# A minibinder against a Megasphaera DUF4406 protein

We began with an 86-residue minibinder set against a DUF4406 domain-containing protein from Megasphaera. All the structures and mutation effects here were computed, and none was measured.

The target sequence: MKKKRLFYVSHPYGGNPENEKAVQDIIDEMSGRKLRPNSFIFMPFGDDSKFVSPIHILGSLYDAIPYIDGLDLCLSLLRRCDGIILCGDWQHSRGCMAEYGYAKASGIPVFFFPREA

The starting binder: GSLKDIIKNEIIEILENNPDWETEILFKDEIGGKEKEVSLRLARSEDDDGLVEVVREVDGKEEETYLSFDELDKYLDKVLGKLIKD

The two are predicted to dock like this:
């Protein structure tokens, strides 16, 4: 039987609707196992993976609440996930780096869907 | 550390700590003058706790290799070195 796992999609946001589209495209590509040009994917194999996007779930609150309160909500969601997938230019995102640090501290496995090489 | 080293270390850590996980590195490589999709599936060996099974698949053909974690570190340096340019 395939294991059912839930993965947190970590992607820069900054209140930018283009990032919502980018995350949807990434989820579609991971689900279809589609490679971007000059890139690679590191992800789980052989399971029934599901993806959750804090941008799609909480993005509408970006301008409505303080940044740190939004981050707290995102980390609460991540805590319930089986893994994190670091996407886009995550190394230069305050939110992504906080999520990465949380995953490392809490033992949540880290996966990657890097941007084009 | 470099991005290559960060990603390599996360792959190794997952395999060290999660014997029931199977993972995959999926990429394109030039083989015989043509770009082909390569799947590297990585999982702890069911028969030997010290080994990682690496299954390389190209065009539906699979090759199986068993590596210690020390050998895997060197193998991933080579694979990720081609894929990650800083």
């Amino acid at each position: 039987m395939k294991k059912k796992r839930l993965f947190y999609v970590s992607h820069p946001y900054g209140g930018n609707p283009e990032n919502e589209k980018a995350v949807q495209d990434i989820i579609d590509e991971m689900s279809g196992r589609k490679l971007r040009p000059n890139s690679f994917i590191f992800m789980p194999f052989g399971d029934d993976s599901k993806f959750v996007s804090p941008i799609h779930i909480l993005g509408s609150l970006y301008d409505a609440i303080p940044y740190i309160d939004g981050l707290d909500l995102c980390l609460s969601l991540l805590r319930r996930c089986d893994g994190i997938i670091l996407c886009g230019d995550w190394q230069h995102s305050r939110g992504c780096m906080a999520e990465y640090g949380y995953a490392k501290a809490s033992g949540i496995p880290v996966f990657f869907f890097p941007r084009e090489a | 550390g470099s991005l290559k080293d960060i990603i390599k270390n996360e792959i190794i850590e997952i395999l060290e700590n999660n014997p029931d996980w199977e993972t995959e590195i999926l990429f394109k490589d030039e083989i015989g003058g043509k770009e082909k999709e390569v799947s590297l599936r990585l999982a702890r060996s069911e028969d030997d706790d010290g080994l990682v099974e690496v299954v390389r698949e190209v065009d539906g053909k699979e090759e199986e290799t068993y590596l210690s974690f020390d050998e895997l570190d060197k193998y991933l340096d080579k694979v990720l070195g081609k894929l990650i340019k800083d």

The binder's first strand paired with the target's backbone at Ile41 and Met43. Its first helix lay across the target's Phe40, Phe42 and Phe112, and made polar contacts with Tyr100 and Lys104. The loop between helix and strand reached the target's Arg5 and Phe7, while the end of the second helix rested on Phe40.

## The strands and the adjoining loop

The first design changed glutamate 30 to isoleucine, at a first-strand position with no lasting target contact. If adopted, it was predicted to match the starting design, our running best, as a binder. Isoleucine found no steady partner either, which probably explained the indifference, and we kept glutamate.

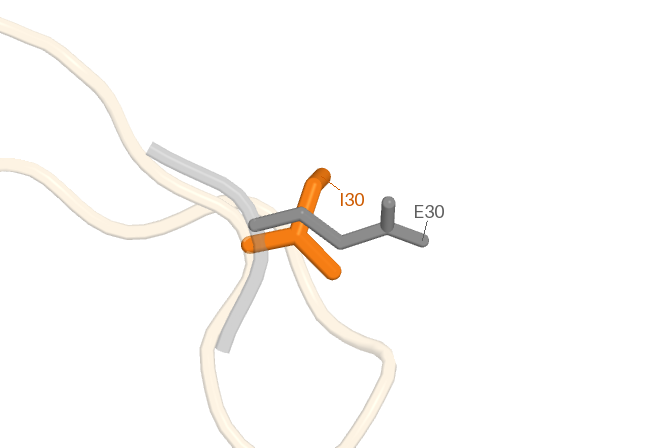
Glutamate 30 to isoleucine, with the old side chain gray and the new one orange; target residues, blue in these close-ups, are too distant to appear. These views use one predicted model apiece and draw its polar contacts as dashes; the text follows the consensus of the predictions, so the two can differ.

Next came glutamate 37 to lysine in the second strand, where glutamate only grazed the target's Arg33 and Leu35. With this mutation, the modelled complex stayed about as stable as before. Lysine hydrogen-bonded to the backbone of the target's Arg33, apparently to little benefit, and was not retained.

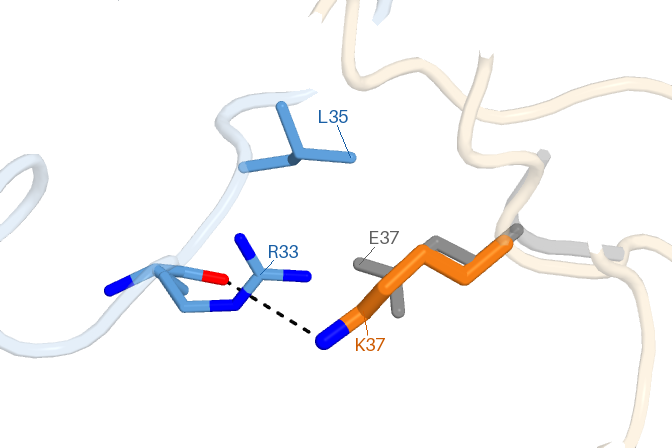
Glutamate 37 to lysine, beside the target's Arg33 and Leu35.

We then tried glutamate 24 to threonine in the first strand. Glutamate formed a salt bridge with the target's Arg33, paired with the Met43 backbone and leaned on Phe45. Predicted binding worsened. Threonine kept the latter two contacts, but the salt bridge went, as did the packing of the binder's Leu26 against the target's Arg33 and Ile41. The short side chain probably offered too little in exchange.

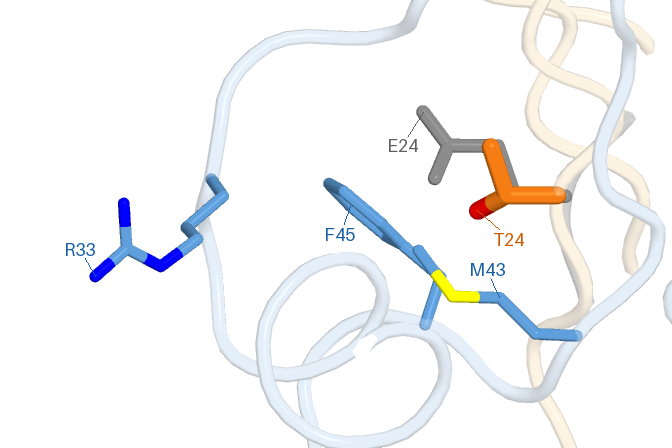
Glutamate 24 to threonine, with the target's Arg33, Met43 and Phe45.

The following design combined tryptophan 21 to tyrosine, glutamate 24 to leucine and lysine 28 to phenylalanine. The loop tryptophan had touched the target's Arg5, Phe7, Pro44, Pro109 and Phe111; glutamate held that Arg33 salt bridge, and lysine lay against Leu35. The trio strengthened predicted binding and became the running best.

Tyrosine gave up the target's Pro44 and Phe111 but hydrogen-bonded to the Asp82 backbone. Leucine traded the salt bridge for packing on Met43, and phenylalanine covered both Leu35 and Pro37. Added nonpolar contact may have helped, though no single mutation could take the credit.

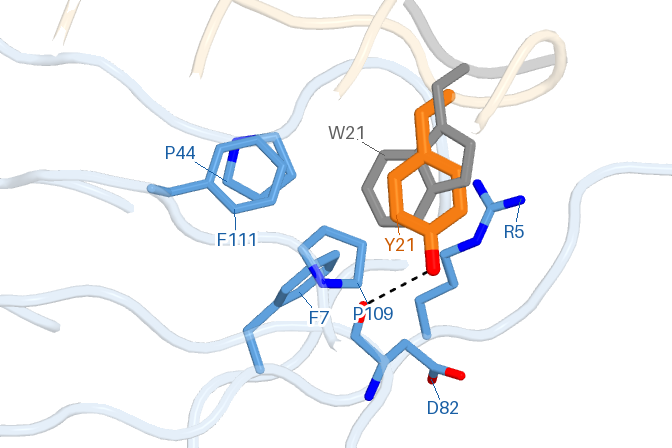
Tryptophan 21 to tyrosine, among the target's Arg5, Phe7, Pro44, Asp82, Pro109 and Phe111.

## Helix contacts and the neighbouring strand

We turned to leucine 83 to isoleucine, where the second helix met the target's Phe40. Predicted affinity improved, and this became the running best. Isoleucine still touched Phe40, while the binder's Ile25 and Glu37 now reached the target's Phe42 and Leu35, respectively. Branching closer to the backbone may have settled the binder more snugly.

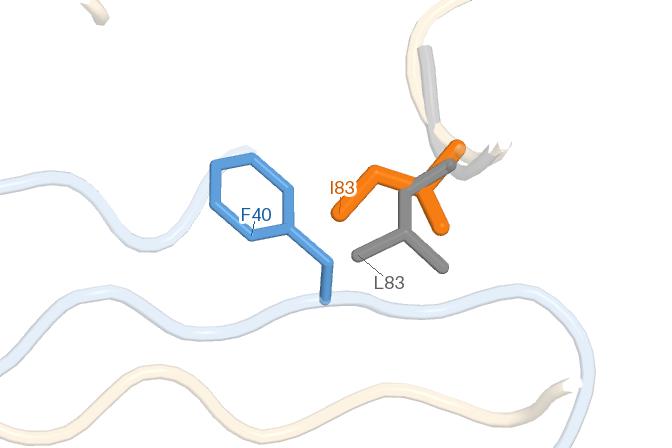
Leucine 83 to isoleucine, against the target's Phe40.

Another design paired glutamate 10 to aspartate with isoleucine 25 to leucine. From the first helix, glutamate hydrogen-bonded to the target's Tyr100, formed a salt bridge with Lys104, and touched Val110 and Phe112; isoleucine sat on Phe42. Had we taken this pair, the running best was expected to remain the better binder. Both replacements kept the same partners, so the contacts did not explain the decline.

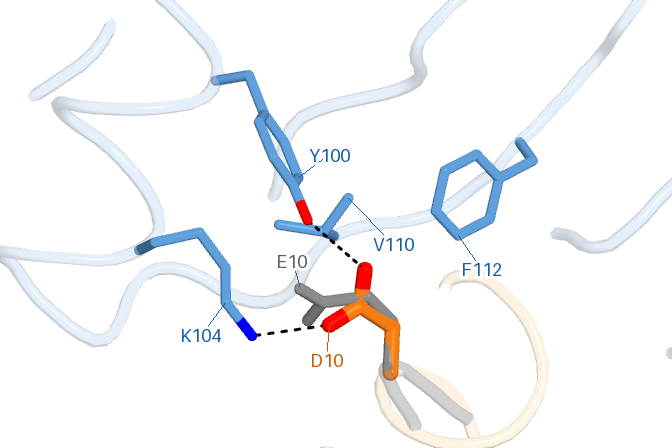
Glutamate 10 to aspartate, with the target's Tyr100, Lys104, Val110 and Phe112.

## Along the paired strand

Then came threonine 23 to asparagine, at a strand position touching the target's Phe42 and Phe111. Owing to this mutation, the modelled complex weakened sharply. Asparagine retained only Phe42, and the binder's Ile25 lost its own contact with that ring. Threonine favors strands and carries a methyl group, so the more polar asparagine probably suited this aromatic patch poorly.

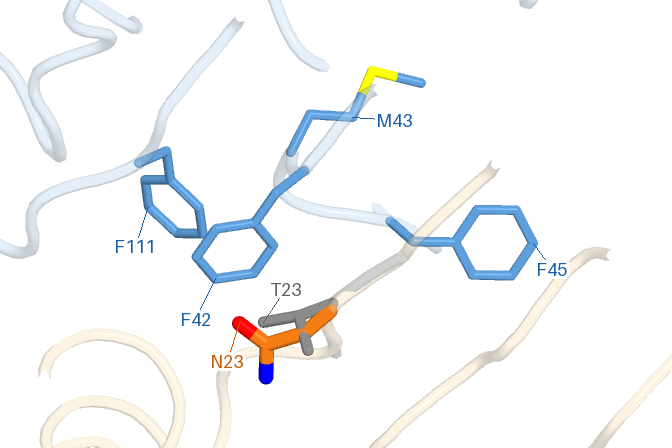
Threonine 23 to asparagine, near the target's Phe42, Met43, Phe45 and Phe111.

Next door we tried leucine 24 to tyrosine, where leucine packed against the target's Met43 and Phe45. Predicted binding became far worse. Tyrosine preserved the backbone pairing and the Phe45 contact but stopped packing on Met43. The binder's Val-like branched residues Ile7 and Ile25 also came away from the target's Phe40 and Phe42. Taken with threonine, this suggested a site that preferred a medium-sized side chain.

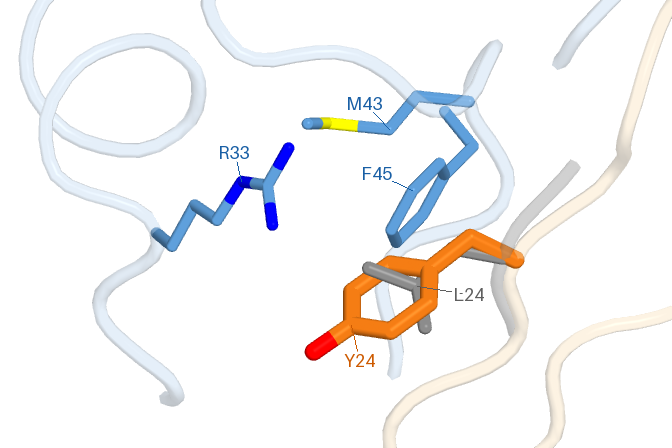
Leucine 24 to tyrosine, beside the target's Arg33, Met43 and Phe45.

We revisited isoleucine 25 to leucine, now alone, at its contact with the target's Phe42. The mutation strengthened predicted binding and joined the running best. Leucine stayed on Phe42, while the binder's Glu22 gained a salt bridge to the target's Lys2 and its Leu26 met Arg33, perhaps through a small shift of the strand. This also implicated aspartate 10 in the earlier pair's decline, possibly because its reach was shorter.

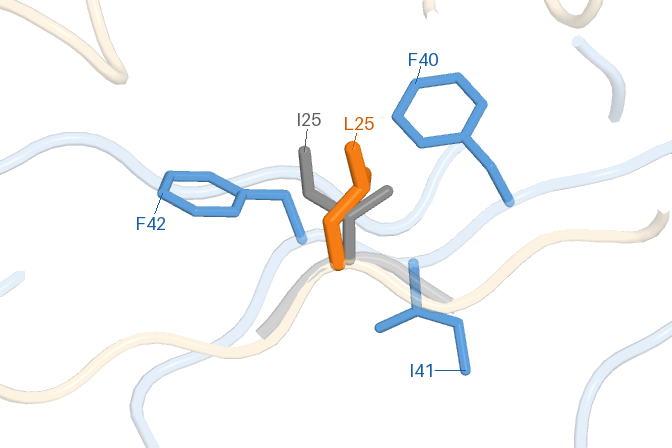
Isoleucine 25 to leucine, with the target's Phe40, Ile41 and Phe42.

In the second strand we tested glutamate 37 to aspartate; glutamate by now rested on the target's Leu35. Predicted affinity fell. Aspartate made no lasting contact, the two newly gained interactions disappeared, and the binder's Phe28 left the target's Leu35. Since lysine had been tolerated earlier, length seemed to matter more than charge.

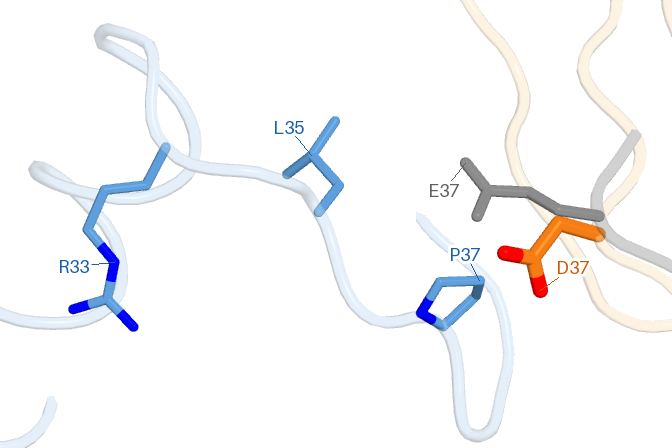
Glutamate 37 to aspartate, near the target's Arg33, Leu35 and Pro37.

The next design joined leucine 26 to glutamine with phenylalanine 28 to histidine. Leucine nestled against the target's Arg33, Leu35 and Ile41, and phenylalanine against Leu35. If we made both mutations, the running best was predicted to be by far the better binder. Glutamine kept only its backbone bond to Ile41, and histidine moved to Pro37. Two more polar side chains had probably given up useful hydrophobic cover, though their shares could not be separated.

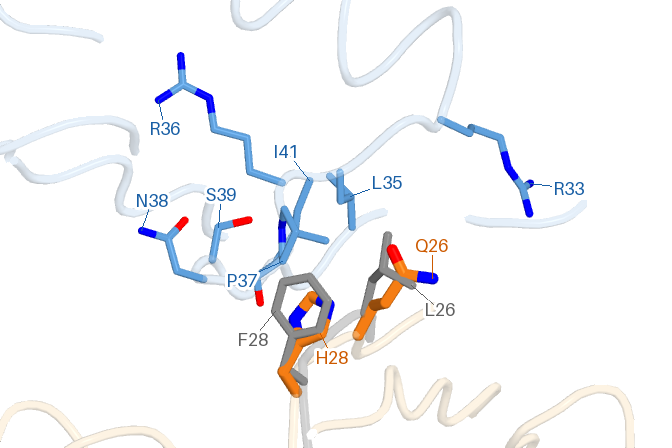
Leucine 26 to glutamine and phenylalanine 28 to histidine, along the target's Arg33, Leu35, Pro37 and Ile41.

We also combined phenylalanine 28 to leucine with isoleucine 84 to tyrosine, near the binder's C-terminus. The old residues touched the target's Leu35 and Phe40, respectively. With this pair, the modelled complex weakened. Leucine shifted to Pro37, and tyrosine merely brushed Phe40 and Pro114. Either loss could have been responsible, and new contacts elsewhere apparently did not compensate.

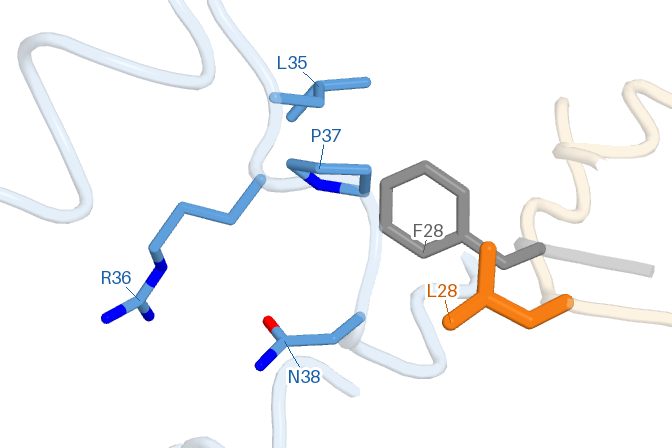
Phenylalanine 28 to leucine, beside the target's Leu35, Arg36, Pro37 and Asn38.

## The helices and the aromatic patch

One design brought together isoleucine 7 to threonine, isoleucine 14 to tryptophan and leucine 26 to threonine. In the first helix, Ile7 touched the target's Phe40 and Phe112, and Ile14 touched Phe42, Pro109 and Phe111; Leu26 sat against Arg33, Leu35 and Ile41. Predicted binding deteriorated greatly, and the binder could not be placed reliably. Lost hydrophobic surface or crowding by tryptophan were both plausible causes.

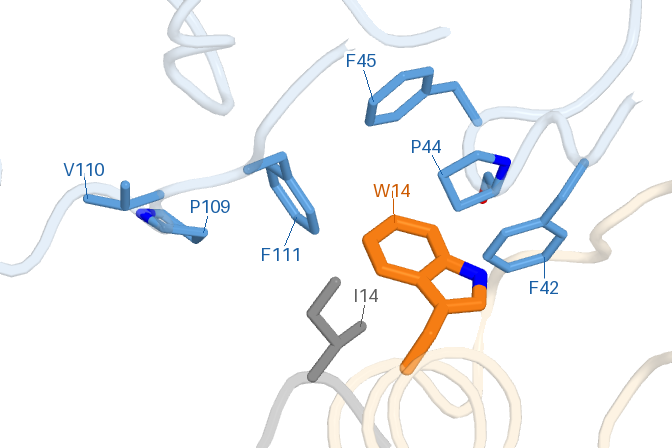
Isoleucine 14 to tryptophan, with the target's Phe42, Pro109, Val110 and Phe111.

We next took glutamate 10 to tyrosine, replacing the residue that engaged the target's Tyr100, Lys104, Val110 and Phe112. This greatly weakened predicted binding. The binder's position was again too uncertain to read contacts from. Tyrosine could not form the salt bridge and may have been too bulky; with aspartate also disfavored, both charge and length appeared to count.

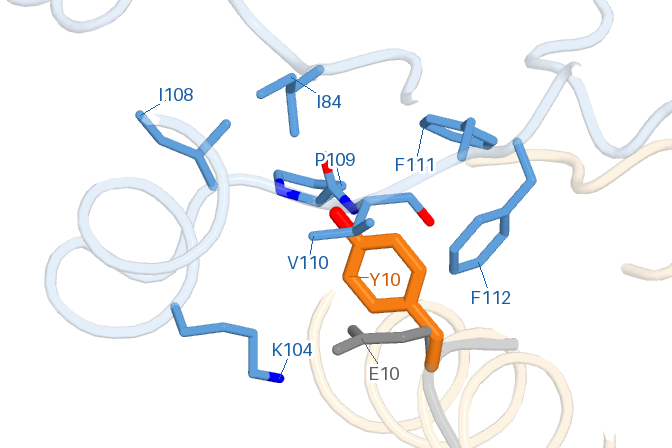
Glutamate 10 to tyrosine, laid onto the earlier design's pose near the target's Lys104, Val110 and Phe112.

Back on the second helix, we tried isoleucine 83 to methionine at the contact with the target's Phe40. Predicted affinity dropped. Methionine still reached the ring, but the binder's Leu3 lost the target's Trp90, and its Glu22 lost Lys2. A flexible, unbranched chain may have braced this corner less well.

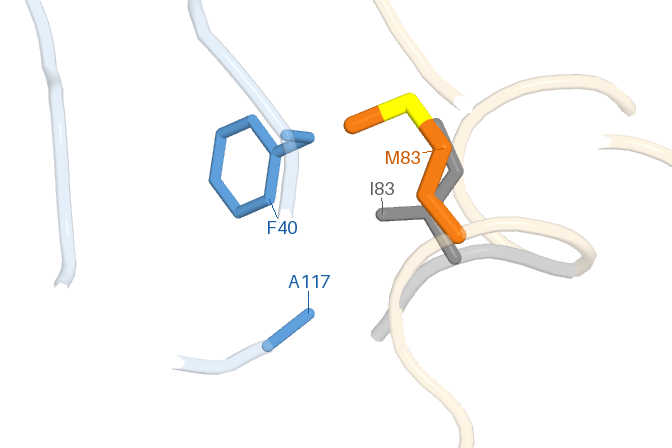
Isoleucine 83 to methionine, with the target's Phe40 and Ala117.

In the first helix we combined isoleucine 7 to valine with glutamate 13 to aspartate. Isoleucine lay on the target's Phe40 and Phe112, and glutamate formed a salt bridge with Lys104. If adopted, the pair was predicted to outperform the running best, so we carried it forward. Both shorter residues kept their partners, and the binder's Ile6 gained the target's Phe112, although the Trp90 and Lys2 contacts disappeared. The helix may have sat closer, but neither mutation was tested alone.

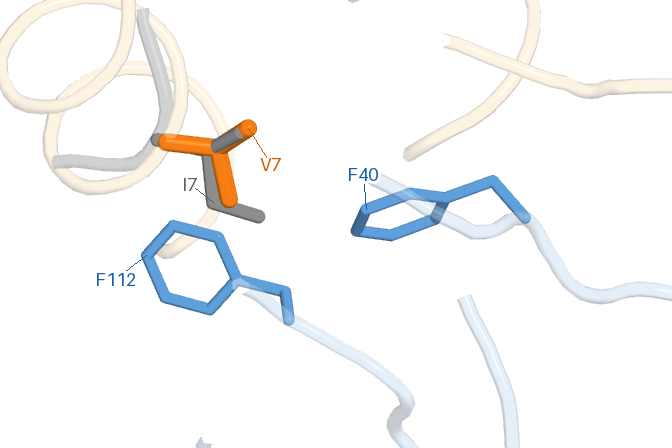
Isoleucine 7 to valine, against the target's Phe40 and Phe112.

## The whole interface

That design was the best overall, with a confidently modelled interface and far better predicted binding than the start. It carried Val7, Asp13, Tyr21, Leu24, Leu25, Phe28 and Ile83.

The final sequence: GSLKDIVKNEIIDILENNPDYETLLLFFDEIGGKEKEVSLRLARSEDDDGLVEVVREVDGKEEETYLSFDELDKYLDKVLGKIIKD

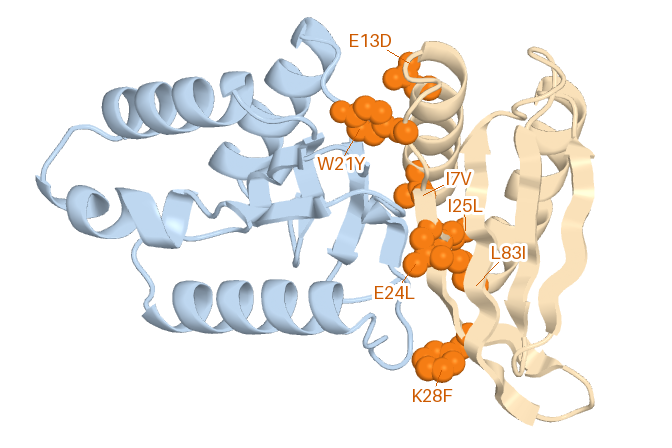
The final complex, with the target pale blue, the binder pale orange and the side chains that differ from the start as orange spheres.

The predictions favored a binder strand paired with the target's Ile41 and Met43, carrying Thr23 and Leu25 toward Phe42, and Leu24, Leu26 and Phe28 toward the surface formed by Met43, Phe45 and Leu35. They favored compact aliphatic residues at binder positions 7, 14, 83 and 84 over the target's phenylalanines, and an aromatic at 21, though several of these were only varied in combination. The target's Lys104 was best served by a full-length glutamate at binder position 10, with aspartate accepted at 13. On the same evidence, the things to avoid were tyrosine at binder positions 10 and 24, threonine at 24, asparagine at 23, aspartate at 37, methionine at 83, and polar residues at 26 and 28 together.